The target is a Hint domain-containing protein from a Deltaproteobacteria bacterium.

Target sequence: MTTFARPPFAVARGTRRCMTGCLSGDSLIETVDGPLAIASLVGKSMPVLTRLPQHRIGFRLMTKTACAATGVPVVQVTFDNGQAVVVDRSHVFYAHGMVERPVESLRIDELLDTSFHFPAGYEFGRMDGSTEISAGGLRVQAIADAGTADVFTGIVNETGCYFATAGVLCKA

Starting nanobody (VHH), numbered sequentially along the chain: EVQLVESGGGQVETGGSLRLSCQASGSTSSIYMMAWFRQRPGKEREFVATIVVKDGETTYGSSVKGRFTISRDNAKSTVYLQMNSLKPEDTAVYYCYADRDGRESWGQGTQVTVSS

This is the structural model for those sequences.
């Protein structure tokens, strides 16, 4: 099963380079060292929180984080937990059942997959961990144009995905 | 299952050094990464340092970067934490951690006390 597929040509510099997972640079992602802005990971290797098989979560190394495109249109996606992320329209979330869902096809009230087993006490946005995210999912509350931004992605070993601090699973 | 045993904790003066060891045993061949966490009095457990087994990549918490060094013995499933320039704020129970496909293993912890 392929994800949102684009023609094999790479989007050239100065147009969309980010095919599957670009966040604005200020977007926070969950790392072993707590929430960090994705732009701060440029030039670094950082274990990030990710989906593992059998509904488990854990840390895998995120490498080659880079500015994938500059000054591209972005949207703010707001969820029913009061959190938001700023992404380009080609970014991919996961709908219920781990079905890939590009932001460009995302709808208000769509339920995103959060059926993962978190370590005891884990809590997004905290260094100390805490309780699980709801098994009932994360619901899209709003999608709004947010101007333009530089956008970033990297490679996550083994899994190709990571959690934003907002609680949403993002395709890398 | 993986069992982790820490050693090397103790009491040291400010500015001193200690070296912690963590030996892994059991089903160690699939360990992805090993790490040190610590729990300071009255605080939640916090990240100190990690090393990815396959390629040796290391990452440090901001409060210890430049002072602590994590390393691994290539021939053994043993990880070390060299702690230099210790401060009273480093007083904590230090825990070894291993990740094997999302299956966490934690050691029992070793106490480090840094006196002023």
């Amino acid at each position: 099963m392929t994800t949102f597929a684009r023609p094999p040509f790479a989007v050239a510099r100065g147009t969309r380079r980010c095919m599957t997972g670009c966040l604005s640079g200020d977007s926070l992602i969950e790392t072993v060292d707590g929430p960090l802005a994705i732009a701060s990971l440029v030039g670094k290797s950082m274990p990030v929180l990710t989906r593992l098989p059998q509904h488990r979560i854990g840390f895998r190394l995120m490498t080659k984080t880079a500015c994938a495109a500059t000054g591209v249109p972005v949207v703010q996606v707001t969820f029913d937990n009061g959190q938001a992320v700023v992404v380009d329209r080609s970014h991919v979330f996961y709908a219920h059942g781990m079905v890939e869902r590009p932001v460009e096809s995302l709808r208000i009230d769509e339920l995103l997959d959060t059926s993962f087993h978190f370590p005891a006490g884990y809590e997004f946005g905290r260094m100390d961990g805490s309780t699980e995210i709801s098994a009932g999912g994360l619901r899209v509350q709003a999608i709004a144009d947010a101007g333009t931004a530089d956008v970033f992605t990297g490679i996550v070993n083994e899994t190709g995905c990571y959690f934003a601090t907002a609680g949403v699973l993002c395709k890398a | 299952e993986v069992q982790l045993v820490e050693s090397g904790g103790g009491q040291v003066e400010t500015g001193g050094s200690l070296r912690l060891s963590c030996q892994a045993s059991g089903s160690t061949s699939s360990i992805y990464m090993m790490a040190w966490f610590r729990q300071r009095p009255g605080k939640e457990r916090e990240f100190v340092a990690t090393i990815v087994v396959k390629d040796g990549e290391t990452t440090y918490g901001s409060s210890v970067k430049g002072r602590f060094t994590i390393s691994r013995d290539n021939a053994k499933s043993t990880v070390y934490l060299q702690m230099n320039s210790l401060k009273p704020e480093d007083t904590a129970v230090y825990y070894c951690y291993a990740d094997r496909d999302g299956r966490e293993s934690w050691g029992q912890g070793t106490q480090v006390t840094v006196s002023s």

None of these binders has been made or tested, and every structure and binding effect described here is a computed prediction.

The binder's Y32, in CDR1, rests against the target's R60 and hydrogen-bonds to the backbone of neighbouring L61. Does Y32F weaken or strengthen predicted binding? It weakens it greatly, and the mutant has no reliable binding pose. Phenylalanine keeps the ring but lacks the hydroxyl, which suggests that the hydrogen bond helps locate the binder on this strand.

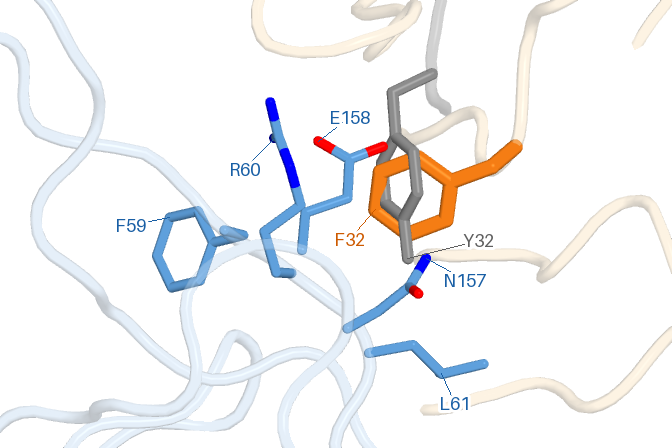
Y32F near target F59, R60, L61 and E158, with the old side chain gray, the new one orange and the target's residues blue. Here and below, any dashes link polar atoms that lie close in one sampled model; the description keeps to bonds found in a majority of the models.

Would you expect Y32R, which replaces the same tyrosine beside target R60 and L61, to help the binder engage? No, it should hinder engagement, and again the pose is uncertain. Arginine can donate hydrogen bonds, but it is more flexible and may bring its positive charge too near the target's R60.

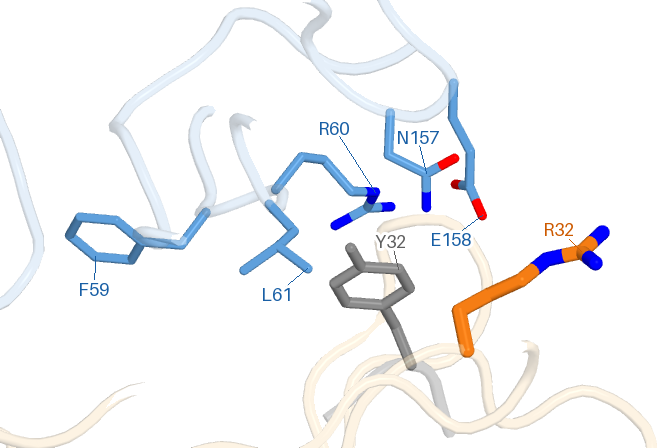
Y32R with target F59, R60, L61 and E158.

In CDR3, D101 only grazes target L52, R56 and R60. If D101Y were the only difference from the baseline, the best design so far, would predicted binding remain the same? No, it would fall sharply, with no dependable pose. Such light contacts hardly explain the loss, though a negative charge plausibly suits the nearby arginines better than a bulky ring does.

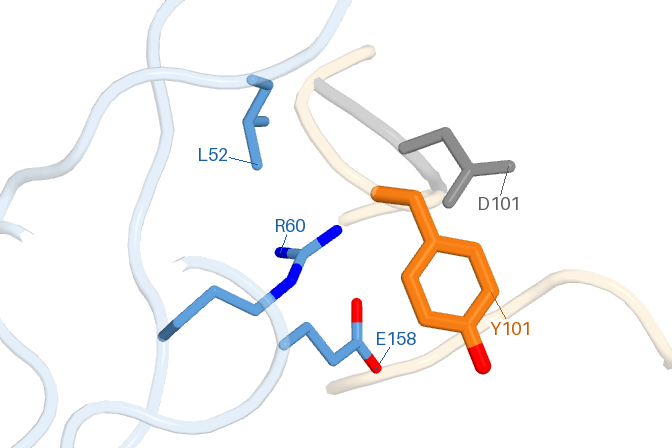
D101Y laid onto the earlier design's pose, with target L52, R60 and E158.

E57, in the binder's CDR2, lies against target S45 and L61. Does E57T weaken or strengthen modelled binding? It strengthens it, and this mutant becomes the baseline. Threonine gives up S45 but stays against L61. A small, uncharged side chain may be a more comfortable neighbour for that leucine, at least in this pose.

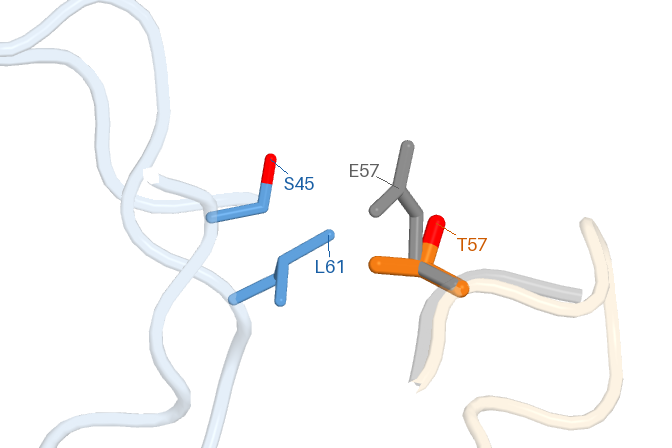
E57T with target S45 and L61.

The binder's M33, in CDR1, touches target P47 and F59. Would you expect M33L to help engagement? Yes, it should help, and the change is carried forward. The pose shifts, and leucine keeps only the P47 contact. The gain is therefore hard to read from the contacts, but a less flexible hydrophobic side chain may seat better against the proline.

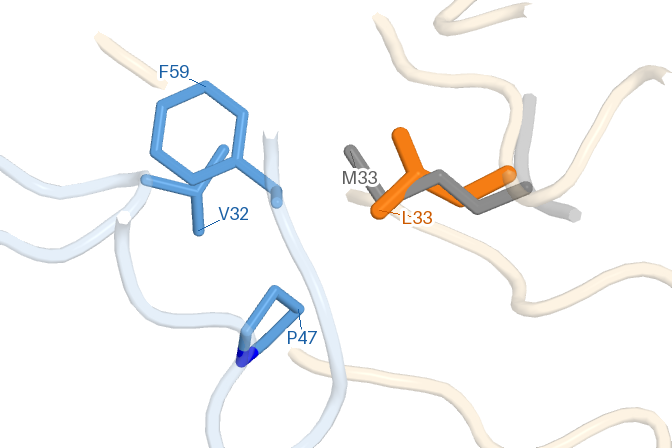
M33L with target V32, P47 and F59.

Binder Y32 still meets target R60 and L61, while Y97 in CDR3 just brushes target F59. If Y32G/Y97P were the only difference from the baseline, would predicted binding remain the same? No, it would drop steeply, and the binder cannot be placed with confidence. Glycine removes the ring and hydroxyl, while proline could distort the base of CDR3. Either or both may be responsible.

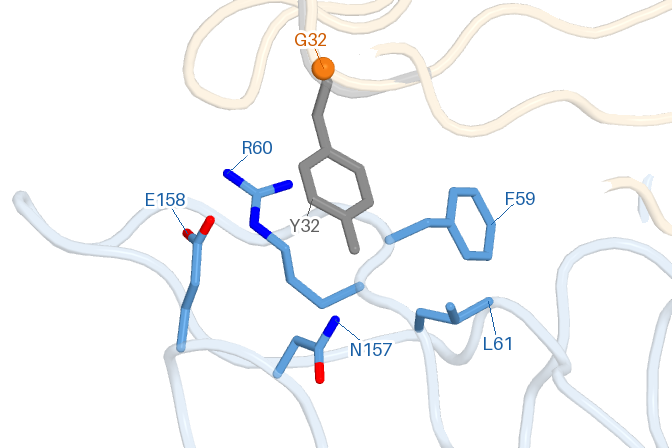
Y32G laid onto the earlier design's pose, with target F59, R60, L61 and E158.

E104, in the binder's CDR3, now makes only glancing contact with target P119 and A120. Does E104F weaken or strengthen predicted binding? It strengthens it, giving a new baseline. The pose shifts and the phenylalanine settles against target G58. Glycine leaves the strand's backbone exposed, and a flat ring probably covers that surface better than a carboxylate can.

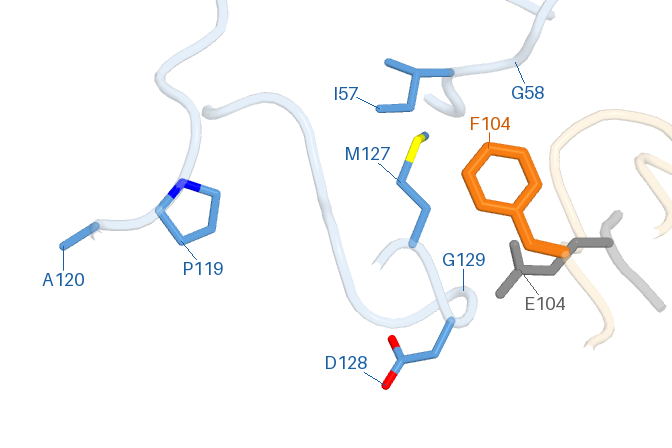
E104F with target I57, G58, P119 and A120.

Next door, the binder's R103 leans on target R56 despite their shared positive charge. Would you expect R103K to help engagement? No, predicted engagement seems unaffected, so the arginine stays. Lysine loses the close fit but keeps the like charge nearby, and binder Y97 gains contact with target F59. These small differences may offset each other.

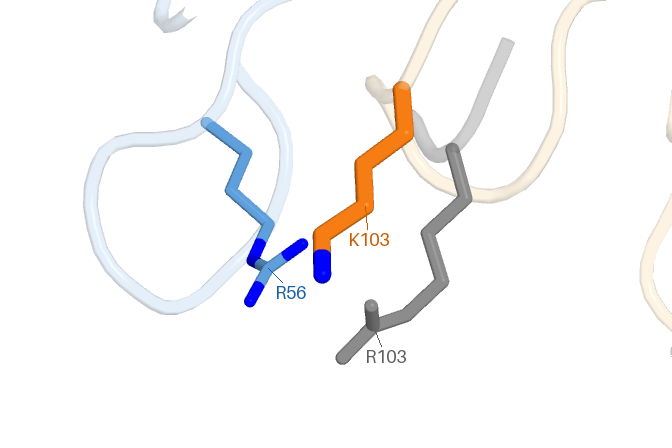
R103K with target R56.

Binder T57 sits against target L61. If the reversal T57E were the only difference from the baseline, would modelled binding remain the same? Yes, roughly, and threonine is kept. Glutamate touches target L61 and S45 and hydrogen-bonds to the serine. Threonine's earlier advantage thus seems to depend on context, since the pose has shifted in the meantime.

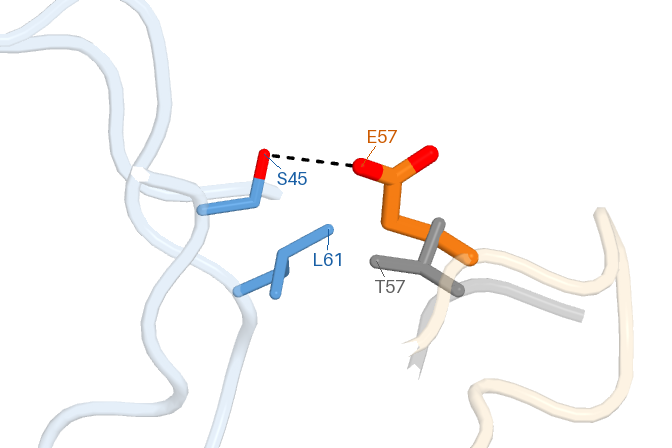
T57E with target S45 and L61.

Binder Y32 now lies among target F59, R60 and E158 and still bonds to the L61 backbone, while T57 touches the same leucine. Does Y32F/T57E weaken or strengthen predicted binding? It weakens it severely. F32 keeps the ring contacts but loses the hydrogen bond, E57 bonds to target S45 but leaves L61, and binder R103 slips off target R56. Because T57E alone made little difference, the missing hydroxyl is the likely cause.

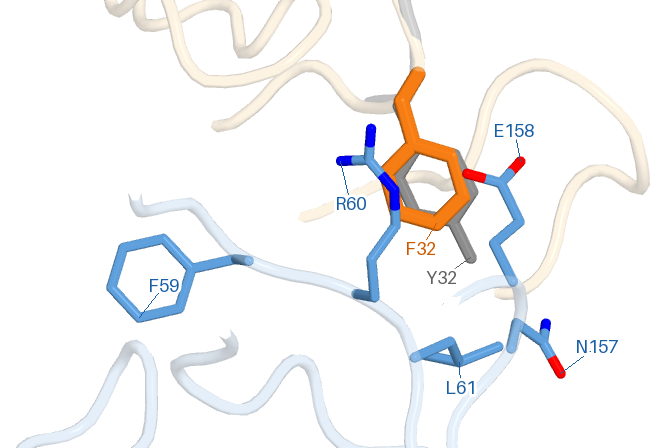
The Y32F change with target F59, R60, L61 and E158.

The binder's G102, in CDR3, lightly skims target L52, R56 and I57. Would you expect G102N to help engagement? No, it should hinder it. Asparagine contacts target R56 and makes a backbone hydrogen bond with it, but binder R103 loses its own fit against that residue. The loop may need glycine's small size or flexibility more than it needs the new bond.

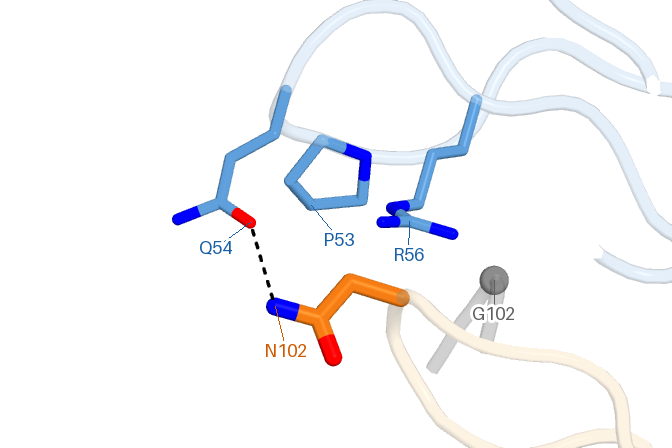
G102N with target P53, Q54 and R56, the old binder laid onto the new pose.

Consider again binder Y32, with its L61 hydrogen bond and its ring among target F59, R60 and E158. If Y32R were the only difference from the present baseline, would predicted binding remain the same? No, it would decrease markedly. Arginine forms a salt bridge with target E158, but it presses against the like-charged R60 and loses the backbone bond. The pose shifts, and the binder's framework F37 leaves target F124. The salt bridge apparently cannot replace what tyrosine provides.

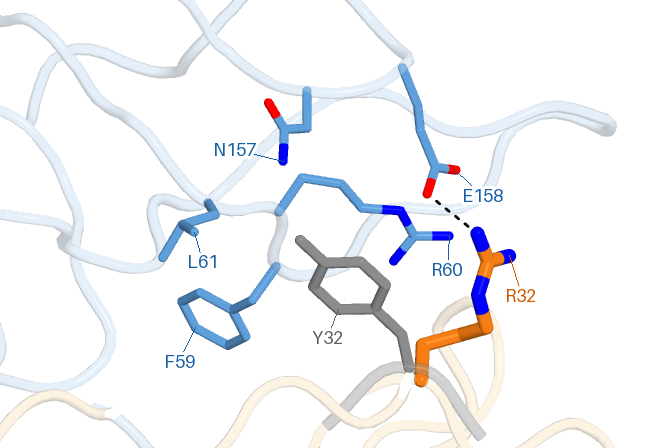
Y32R beside target F59, R60, L61 and E158.

Binder F104 covers target G58. Does F104G weaken or strengthen modelled binding? It weakens it. Glycine makes no lasting contact with the target, and binder F37 again parts from target F124. Since phenylalanine outperforms both glutamate and glycine, its benefit probably comes from the ring itself and not merely from removing a charge.

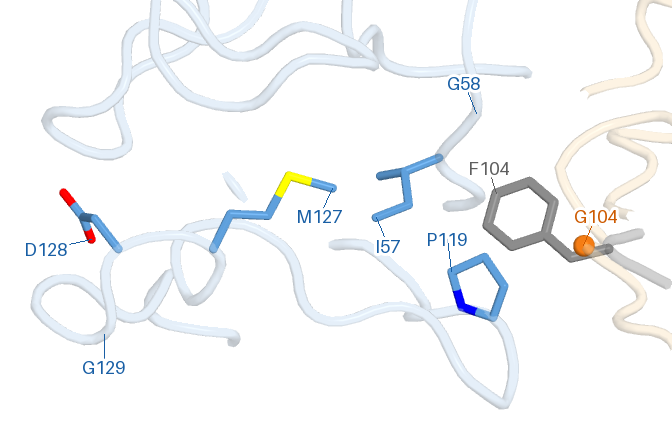
F104G with target I57, G58 and P119.

Binder L33 rests on target P47. Would you expect L33V to help engagement? No, it should hinder it badly. Valine has no consistent target contact, and the pairing of binder F37 with target F124 disappears too. Methionine and leucine both reach the proline, so valine is probably too short, hydrophobic though it is.

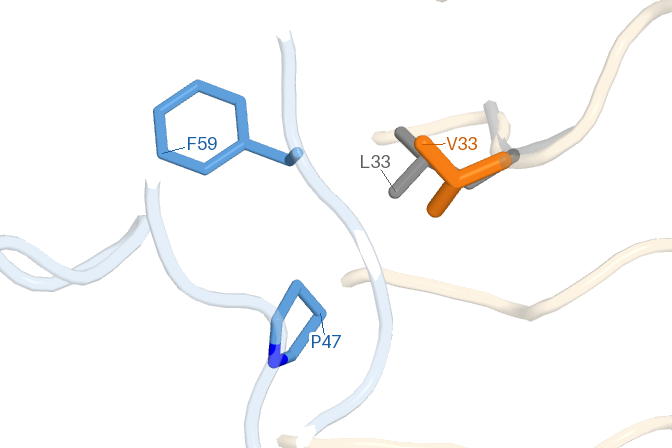
L33V with target P47 and F59.

Binder T50, in CDR2, also touches target P47, while Y32 meets target F59, R60, L61 and E158. If Y32V/T50P were the only difference from the baseline, would predicted binding remain the same? No, it would fall a long way, with no trustworthy pose. Valine offers neither ring nor hydroxyl, and proline may disrupt the strand that carries position 50. This mutant cannot separate the two effects.

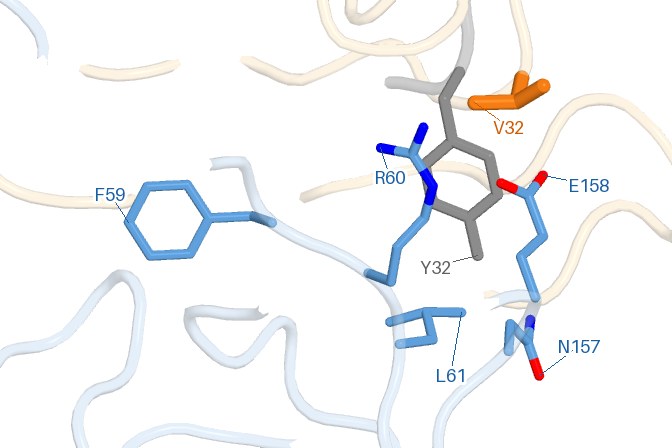
The Y32V change with target F59, R60, L61 and E158.

The binder's T59, in CDR2, hydrogen-bonds to the backbone of target S45 and touches M46 and P47, while its Y97 only grazes target F59. Does T59Y/Y97A weaken or strengthen predicted binding? It strengthens it, and both changes join the baseline. Y59 lies against target M46 and D33 and hydrogen-bonds to the aspartate, whereas A97 makes no steady contact. Binder L33 and D99 gain contact with target F59, and binder F104 with target F124. Tyrosine's reach may help, and alanine may let CDR3 settle closer, but neither change can be credited alone.

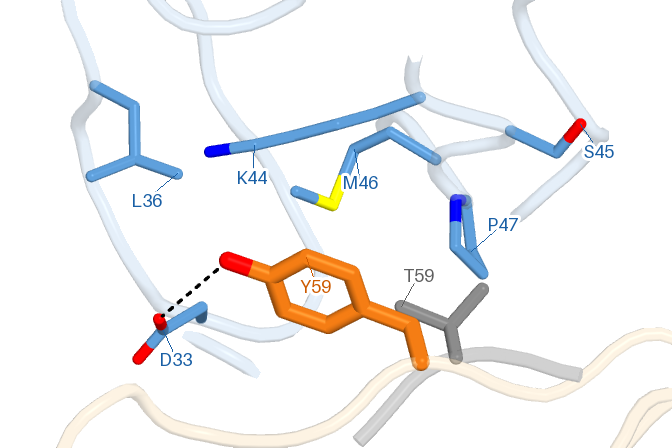
The T59Y change with target D33, S45, M46 and P47.

Binder T50 remains against target P47. Would you expect T50S to help engagement? No, it should hinder it greatly, and the modelled pose becomes unreliable. Serine keeps the hydroxyl and lacks only a methyl group, which suggests that this methyl fills an important space beside the proline.

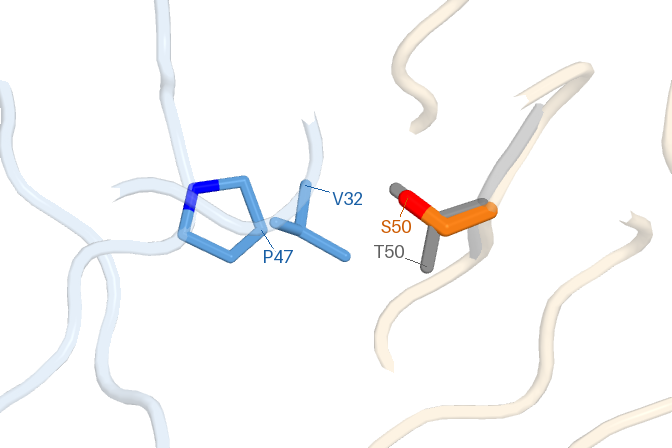
T50S laid onto the earlier design's pose, with target V32 and P47.

In this baseline, binder Y32 touches target F59 and R60 and bonds to the L61 backbone. If Y32R were the only difference, would predicted binding remain the same? No, it would decrease sharply. Arginine finds no stable partner and the pose shifts, separating binder L33 from target F59 and binder R103 from target R56. Improvements elsewhere do not seem to make the tyrosine dispensable.

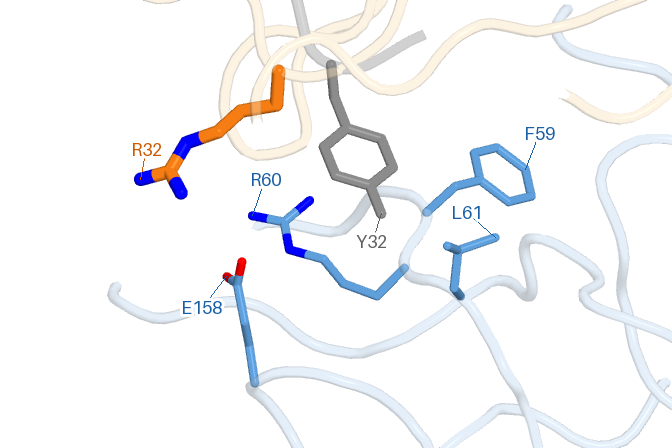
Y32R with target F59, R60, L61 and E158.

The best design carries M33L/E57T/T59Y/Y97A/E104F. It is predicted to bind far better than the starting nanobody, and its interface is modelled with confidence.

Final sequence: EVQLVESGGGQVETGGSLRLSCQASGSTSSIYLMAWFRQRPGKEREFVATIVVKDGTTYYGSSVKGRFTISRDNAKSTVYLQMNSLKPEDTAVYYCAADRDGRFSWGQGTQVTVSS

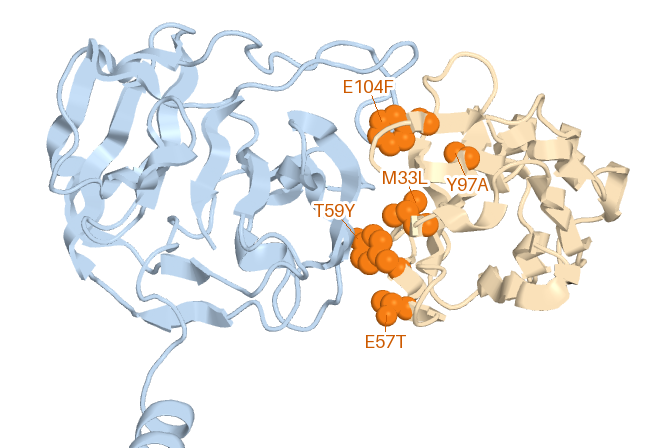
The whole final complex, with the target pale blue, the binder pale orange and the side chains that differ from the start as orange spheres.

Against this target, the predictions favor a tyrosine at binder position 32, with its ring against target F59 and R60 and a hydrogen bond to the L61 backbone. Around target P47 they favor closely fitted nonpolar contact, supplied by leucine at binder position 33 and threonine at 50. They also favor an aromatic ring at 104, which in the final model meets target F59, Y122 and F124, with the binder's framework F37 and W106 joining it on F124.

Tyrosine at binder position 59, reaching target D33 and M46, is favored in combination with alanine at 97. Binder F47 touches target V32 and D33, and binder V52 touches target L61, though neither was varied. In CDR3 the predictions favor keeping glycine at 102 and aspartate at 101, which ends up in a salt bridge with target R60, while binder D99 bonds to the backbone of target F59. There is more freedom at 57, where threonine and glutamate fare alike in the later pose, and at 103, which accepts arginine or lysine.

The predictions argue against replacing the tyrosine at 32, shortening the side chains at 33 and 50, removing the ring at 104, or putting tyrosine at 101 or asparagine at 102. A new hydrogen bond or salt bridge is not enough to improve predicted binding here when it comes at the cost of the surrounding fit.